# Editing a minibinder against a UPF0374 protein

The target is a UPF0374 protein from Paenibacillaceae.

Target sequence: MNKPVTIQAYKFGGRLHYEWQAEIVQQTEQYVMVLCQANRTFIHHTKGTTFTIPYPSLEVFYFDQWYTAAISFQAEERLMYYCNIAMPVKLQNDVLSFVDLDLDYLKEPDEDWKVVDREEFERHQQQYSYPAELVEQAEQGLQTLQQVVASGQFPFDGSINYALLKQSLQGTAIADFK

Starting binder sequence: MTEEEKQIVIDTYENLKERVQVLAADKEEVLREKVERLLNEIEEKYKQLIEEGHTKEETINIIYFRVLHILKLL

Structure prediction before any mutation:
Amino acid sequence: MNKPVTIQAYKFGGRLHYEWQAEIVQQTEQYVMVLCQANRTFIHHTKGTTFTIPYPSLEVFYFDQWYTAAISFQAEERLMYYCNIAMPVKLQNDVLSFVDLDLDYLKEPDEDWKVVDREEFERHQQQYSYPAELVEQAEQGLQTLQQVVASGQFPFDGSINYALLKQSLQGTAIADFK
Amino acid sequence: MTEEEKQIVIDTYENLKERVQVLAADKEEVLREKVERLLNEIEEKYKQLIEEGHTKEETINIIYFRVLHILKLL
Repeated sequence: MNKPVTIQAYKFGGRLHYEWQAEIVQQTEQYVMVLCQANRTFIHHTKGTTFTIPYPSLEVFYFDQWYTAAISFQAEERLMYYCNIAMPVKLQNDVLSFVDLDLDYLKEPDEDWKVVDREEFERHQQQYSYPAELVEQAEQGLQTLQQVVASGQFPFDGSINYALLKQSLQGTAIADFK
Repeated sequence: MTEEEKQIVIDTYENLKERVQVLAADKEEVLREKVERLLNEIEEKYKQLIEEGHTKEETINIIYFRVLHILKLL
């Protein structure tokens, strides 16, 4: 049986931005992978509103890397990759929390990978007073992520696929990837 | 996808668009202008895909995450 977990995304400075419910399907020393169910409720804390996300996803959060990787499934062969640049995740008391740092690296099914929101990253450096060390780590995180994608390393190696999604939806634990 | 699942995608998309516009209205001008630009780009892509022969559901699947990206900004 998969373990329930609450996912919380923060802005720098401690403001809770959004949250949703998920299930831990694999945990290693380096990362935790969660299943996000189709039609899940997404809480947007700016005005306390809720939204429904109709696509299931498998999402990887790293304890030692400055990025996340979310793989959303619109169909068996139609995958959307969305990677946040973020501080390494913390998992405590069934809450998985991370601080989002604006930059994202994403791939739509029919498009090339692209970096988005660099102007927000630059604006927020001033607005939220990002320390120089934080900015440096965010930039290094993006560079590392781009290298991992380009070299086809996990989780961009095809191992997070529809078969794995179906296994996770059935509550079956995911074997370690070697 | 079943016809019911396709309708859920359509309905959630329309609701999401409406809520993004409401959330953006209270934001600073720089962010409101960015959101307006992004929504216009999405609308132009929607029209293009429809004209190329995609169904409404297929079109929404292609652009759905672009609207979710805007939600992340707000």

All structures and changes in binding described here come from prediction, not measurement.

## Step 1: N to L at position 61 and L to E at position 74

Together these edits are predicted to weaken binding greatly. In the starting binder, N61 on helix 3 hydrogen-bonds to the target's Y55 and has a backbone hydrogen bond with its Q74, while the terminal L74 has one with the target's T46. Leucine's side chain cannot hydrogen-bond, and glutamate adds charge to the tail. The variant cannot be placed reliably, and either edit could be responsible.

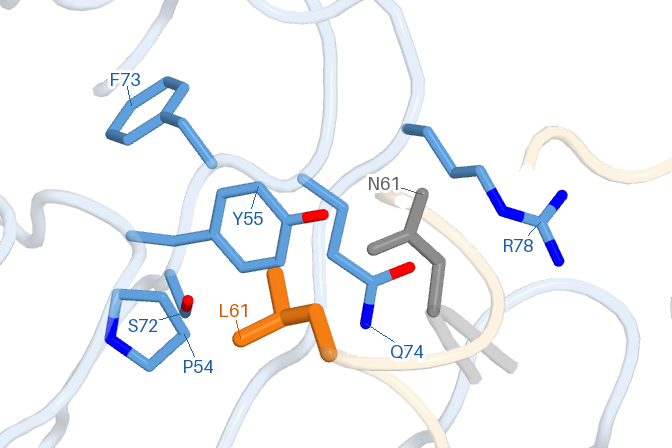
N to L at position 61 near the target's Y55 and Q74, with the old side chain gray, the new one orange and target residues blue. Dashes in these pictures mark polar contacts in a single prediction; the text counts only contacts that most of the models share.

## Step 2: K to S at position 27

Predicted affinity decreases sharply. The binder's K27, in the loop after helix 1, only grazes the target's T46, yet the serine variant has no dependable binding position. So faint a contact does not explain the loss.

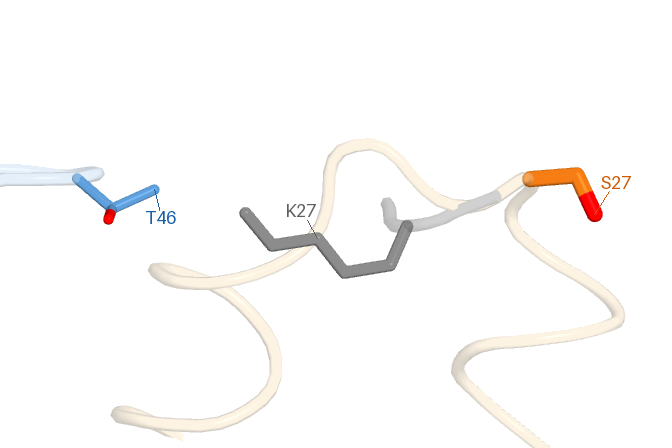
K to S at position 27 by the target's T46, with the variant overlaid on the earlier pose.

## Step 3: L to H at position 74

This edit is predicted to weaken binding considerably, and the complex becomes uncertain. A backbone hydrogen bond like that of L74 to the target's T46 could in principle survive a new side chain, so leucine's shape or hydrophobicity may help seat the tail.

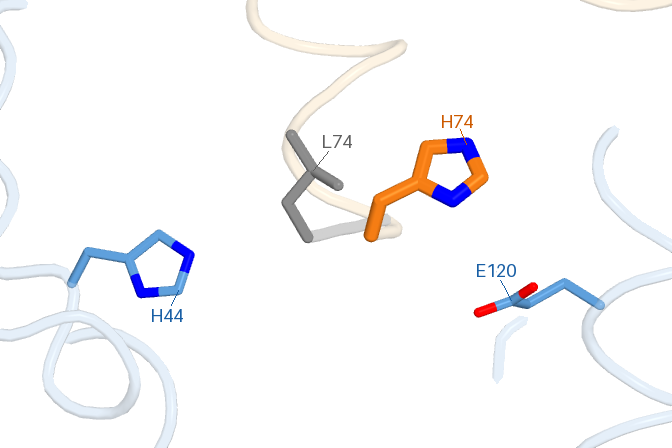
L to H at position 74, with the target's H44 and E120.

## Step 4: Y to F at position 13

Predicted affinity is essentially unchanged. Neither ring makes lasting contact with the target from this site on helix 1, which suggests the hydroxyl is dispensable. Contacts around the target's K47 rearrange without net benefit, and the edit is not kept.

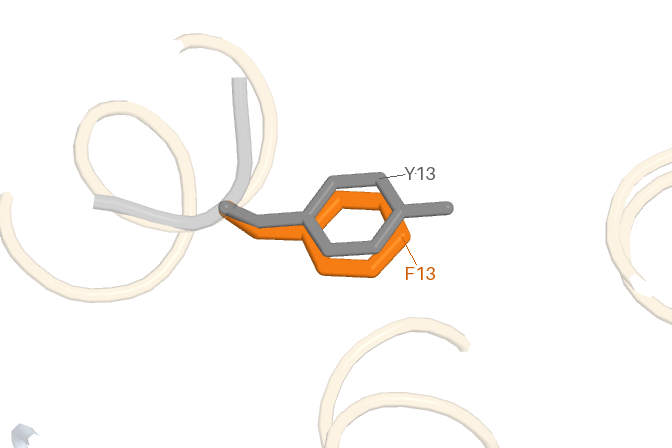
Y to F at position 13, with no target residue near enough to draw.

## Step 5: K to D at position 27 and E to D at position 41

The pair brings a large decrease in predicted affinity. Neither aspartate, in the loop or on helix 2, engages the target. The binder shifts, and its L16 and L23 leave the target's F51. Losing that hydrophobic cover may be costly, though the blame cannot be assigned to one edit.

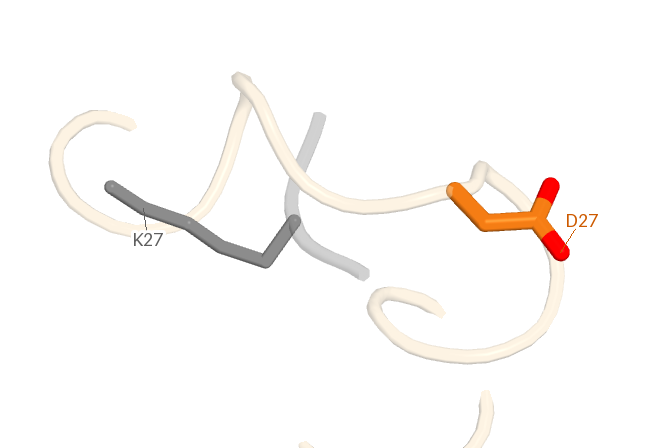
K to D at position 27, with the old binder overlaid on the new pose and no target residue nearby.

## Step 6: Y to I at position 64

Binding is predicted to weaken markedly. The binder's Y64, on helix 3, lies against the target's P54 and Y55, whereas isoleucine holds no contact. The binder moves, and its R19 and L23 lose the target's F51. A side chain branched so near the backbone may fit this spot poorly.

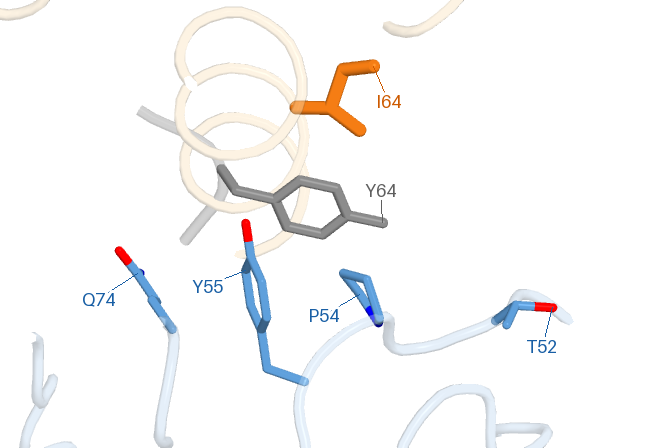
Y to I at position 64, with the target's T52, P54, Y55 and Q74.

## Step 7: V to M at position 9 and L to K at position 73

Predicted affinity decreases. The binder's V9 rests against the target's P54 and Y55, but methionine only brushes Y55. Near the binder's tail, K73 keeps leucine's contact with the target's D117 and adds salt bridges to D104 and D117. Lysine suits that acidic patch, but the binder's L16 and L23 lose the target's F51, and the lost packing may outweigh the new charge pairs.

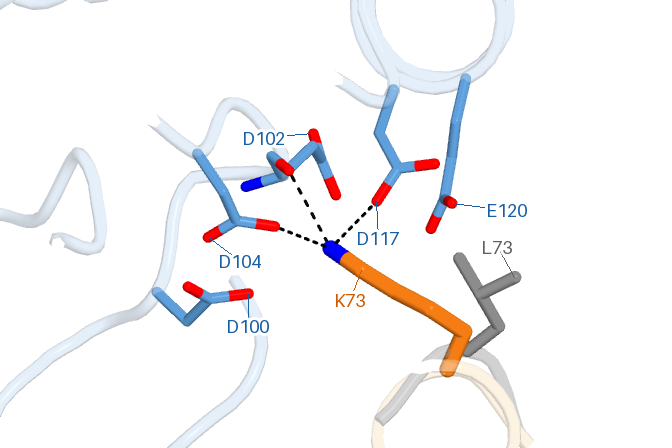
L to K at position 73 among the target's D100, D102, D104, D117 and E120.

## Step 8: L to A at position 74

A steep decrease in predicted affinity follows. Alanine only skims the target's H17, Y18 and H44, and the backbone hydrogen bond to its T46 disappears. A methyl group may be too small to hold the tail in place.

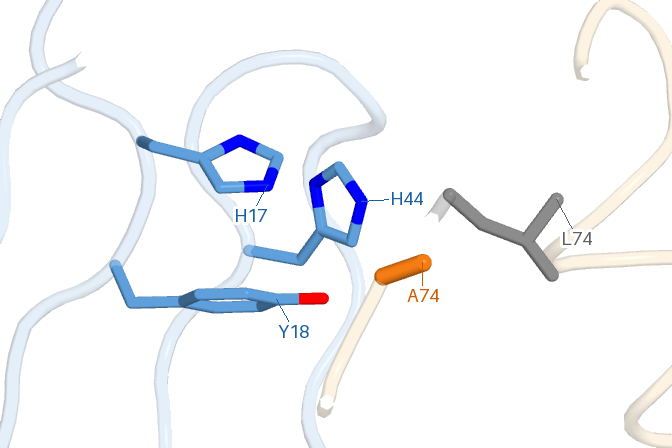
L to A at position 74, with the target's H17, Y18 and H44.

## Step 9: L to Q at position 74

This edit is predicted to weaken binding substantially. Glutamine makes only marginal contact with the target's H17 and loses the bond to T46, while the binder's L23 slips off the target's F51. Since glutamine is close to leucine in size, bulk alone seems insufficient. The starting binder remains the best design so far.

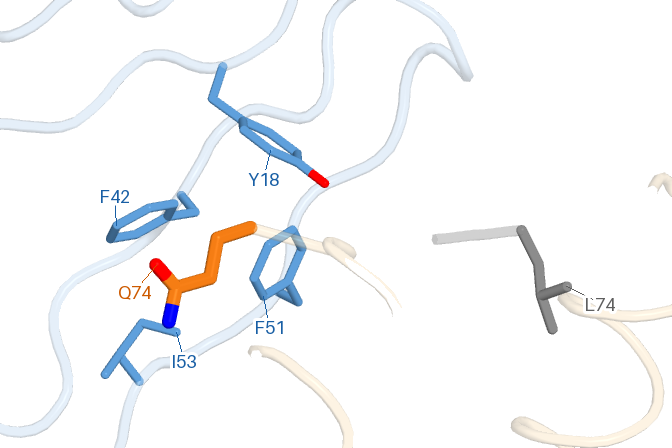
L to Q at position 74 with the target's Y18, F42, F51 and I53, the old binder overlaid on the new pose.

## Step 10: K to E at position 27 and L to F at position 39

Predicted affinity increases. The binder's E27 forms a salt bridge with the target's K47, replacing the one from its neighbor D26. Position 39, on helix 2, stays off the interface, while the binder's K45 gains a salt bridge to the target's E111. Turning a like charge near the target's lysine into an opposite one is a plausible explanation, but F39 could contribute through the fold. Both edits are carried forward.

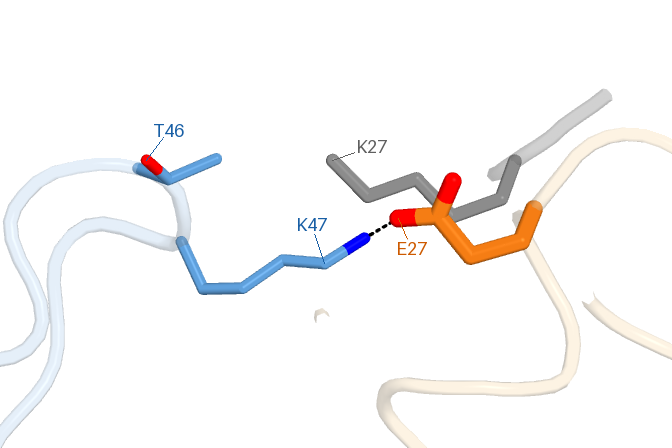
K to E at position 27 beside the target's T46 and K47.

## Step 11: F to T at position 65

Compared with the new best design so far, predicted affinity holds about level. Phenylalanine on helix 3 reaches the target's Y55 and M80, among others; threonine lies against M80, L106 and E108. The alternative packing apparently makes up for the missing ring. With no clear gain, F65 stays.

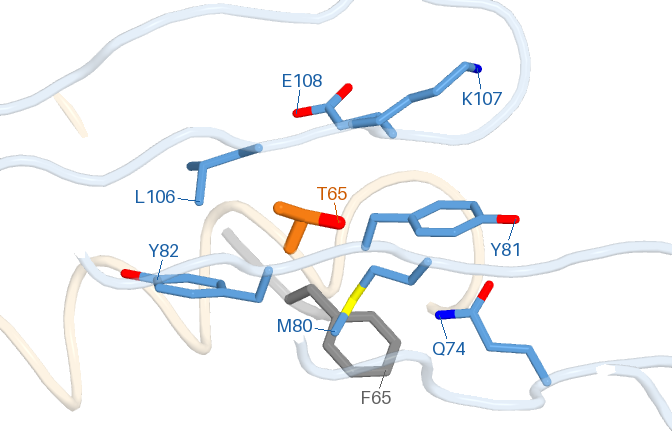
F to T at position 65, with the target's M80, Y82, L106 and E108.

## Step 12: Y to D at position 64

The edit is predicted to weaken binding severely, and no reliable arrangement of the complex emerges. The target's P54 and Y55, which tyrosine covers, offer no positive charge, so shielding a carboxylate from water there would probably be costly.

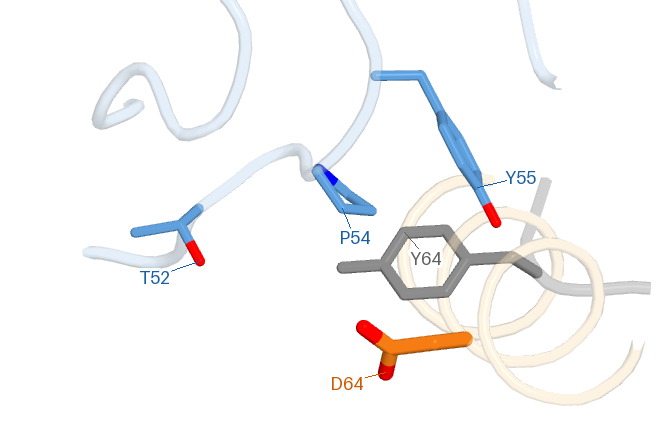
Y to D at position 64, with the target's T52, P54 and Y55.

## Step 13: E to D at position 5

Predicted affinity decreases greatly. Neither residue holds a target contact from helix 1, yet the binder shifts. Its R19 loses hydrogen bonds to the target's T49 and T50, and its L23 leaves F51. Aspartate's lower helix propensity could matter, but no contact at position 5 explains the result.

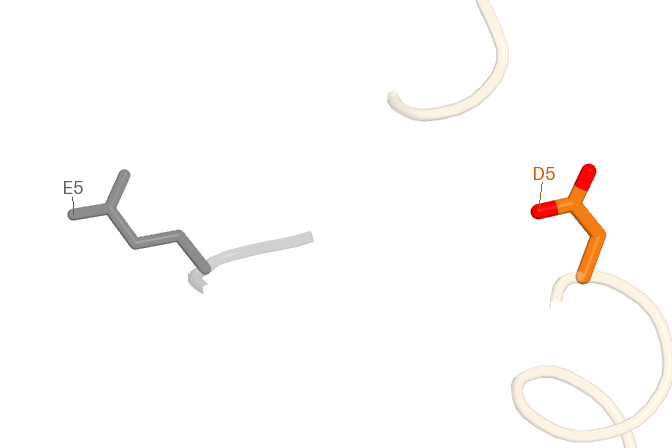
E to D at position 5, with the old binder overlaid on the new pose and no target residue in range.

## Step 14: Y to S at position 64

This edit is predicted to strengthen binding. Serine still touches the target's P54 and Y55. The binder's V20 gains the target's F51, L23 gains T49, and D26 recovers its salt bridge to K47, although N61 loses its hydrogen bond to Y55. A small, neutral side chain may let the helices settle better, without isoleucine's branching or aspartate's charge. S64 joins E27 and F39 in the best design so far.

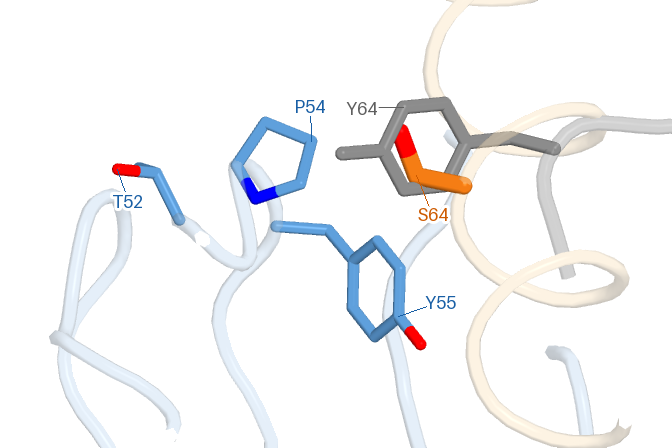
Y to S at position 64, with the target's T52, P54 and Y55.

## Step 15: F to M at position 65 and L to V at position 74

A large decrease in predicted affinity results, with no trustworthy placement of the binder. Beforehand, F65 sits among the target's Y55, M80, Y81, Y82 and E108, while L74 only grazes the region around H44. The tolerance for threonine at 65 and the earlier losses at 74 cast suspicion on valine, though neither edit is tested alone.

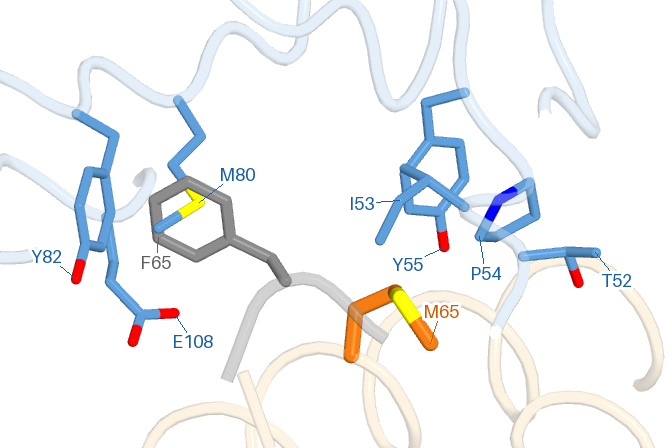
F to M at position 65, with the target's Y55, M80, Y82 and E108.

## Step 16: L to Q at position 23 and E to D at position 58

These edits are predicted to weaken binding heavily and leave its geometry unresolved. The binder's L23 lies against the target's K47, T49 and F51, and its E58 against Q74 and A75. A polar amide may cover F51 poorly, and a shorter acid may lose packing, but the two effects cannot be separated.

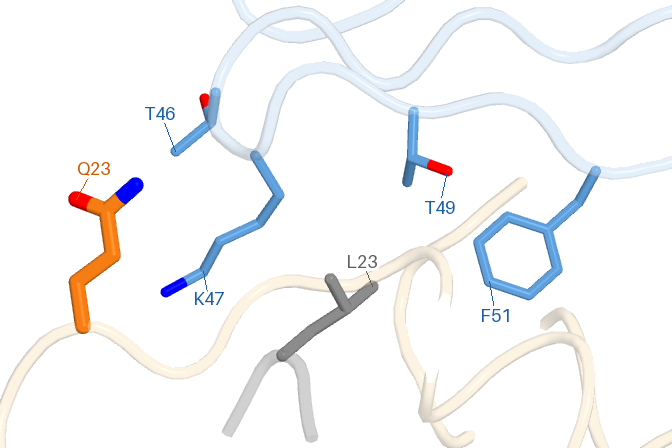
L to Q at position 23 with the target's T46, K47, T49 and F51, the variant overlaid on the earlier pose.

## Step 17: E to D at position 27 and R to K at position 37

Although both charges are preserved, predicted affinity decreases sharply and the binder's position becomes uncertain. Its E27 pairs with the target's K47, while R37 on helix 2 has no lasting target contact. Aspartate may be too short for that bridge, consistent with step 5, but both variants carry a second edit.

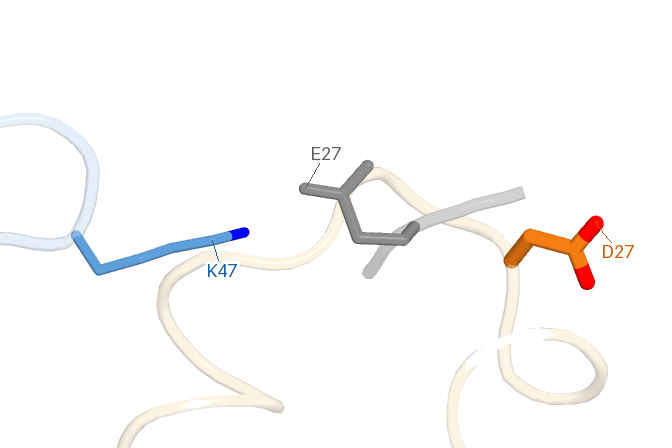
E to D at position 27 near the target's K47, with the variant overlaid on the earlier pose.

## The resulting design

The best design overall comes from step 14 and carries K to E at position 27, L to F at position 39 and Y to S at position 64. Its interface is confidently modelled, and its predicted affinity is far higher than the starting binder's.

Final binder sequence: MTEEEKQIVIDTYENLKERVQVLAADEEEVLREKVERLFNEIEEKYKQLIEEGHTKEETINIISFRVLHILKLL

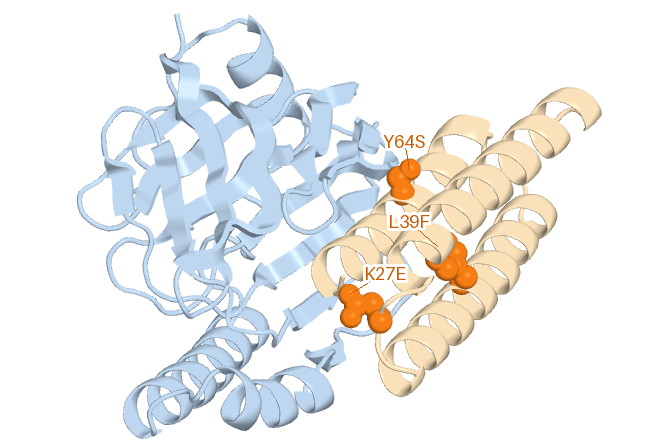
The final complex, with the target pale blue, the binder pale orange and the changed side chains as orange spheres.

## What this target wants from a binder

The predictions favor nonpolar cover for the target's F51, supplied by the binder's L16, V20, L23 and L71 and the long side chain of R19. Several weaker variants lose part of it. On helix 3, I62, F65, L68, H69 and K72 extend the packing across the target's F42, M80 and Y82, with threonine also tolerated at 65. Small, neutral serine is preferred at 64, against the target's P54 and Y55.

Complementary charges surround this packing. The binder's D26 and E27 meet the target's K47, its K34 meets D117, E119 and E120, and its K45 and R66 meet E111, with R66 also reaching E108.

The predictions argue against isoleucine or aspartate at 64, serine and possibly aspartate at 27, aspartate at 5, and every tested replacement of L74. Sparse contact with the target is no guarantee that a position can be changed freely.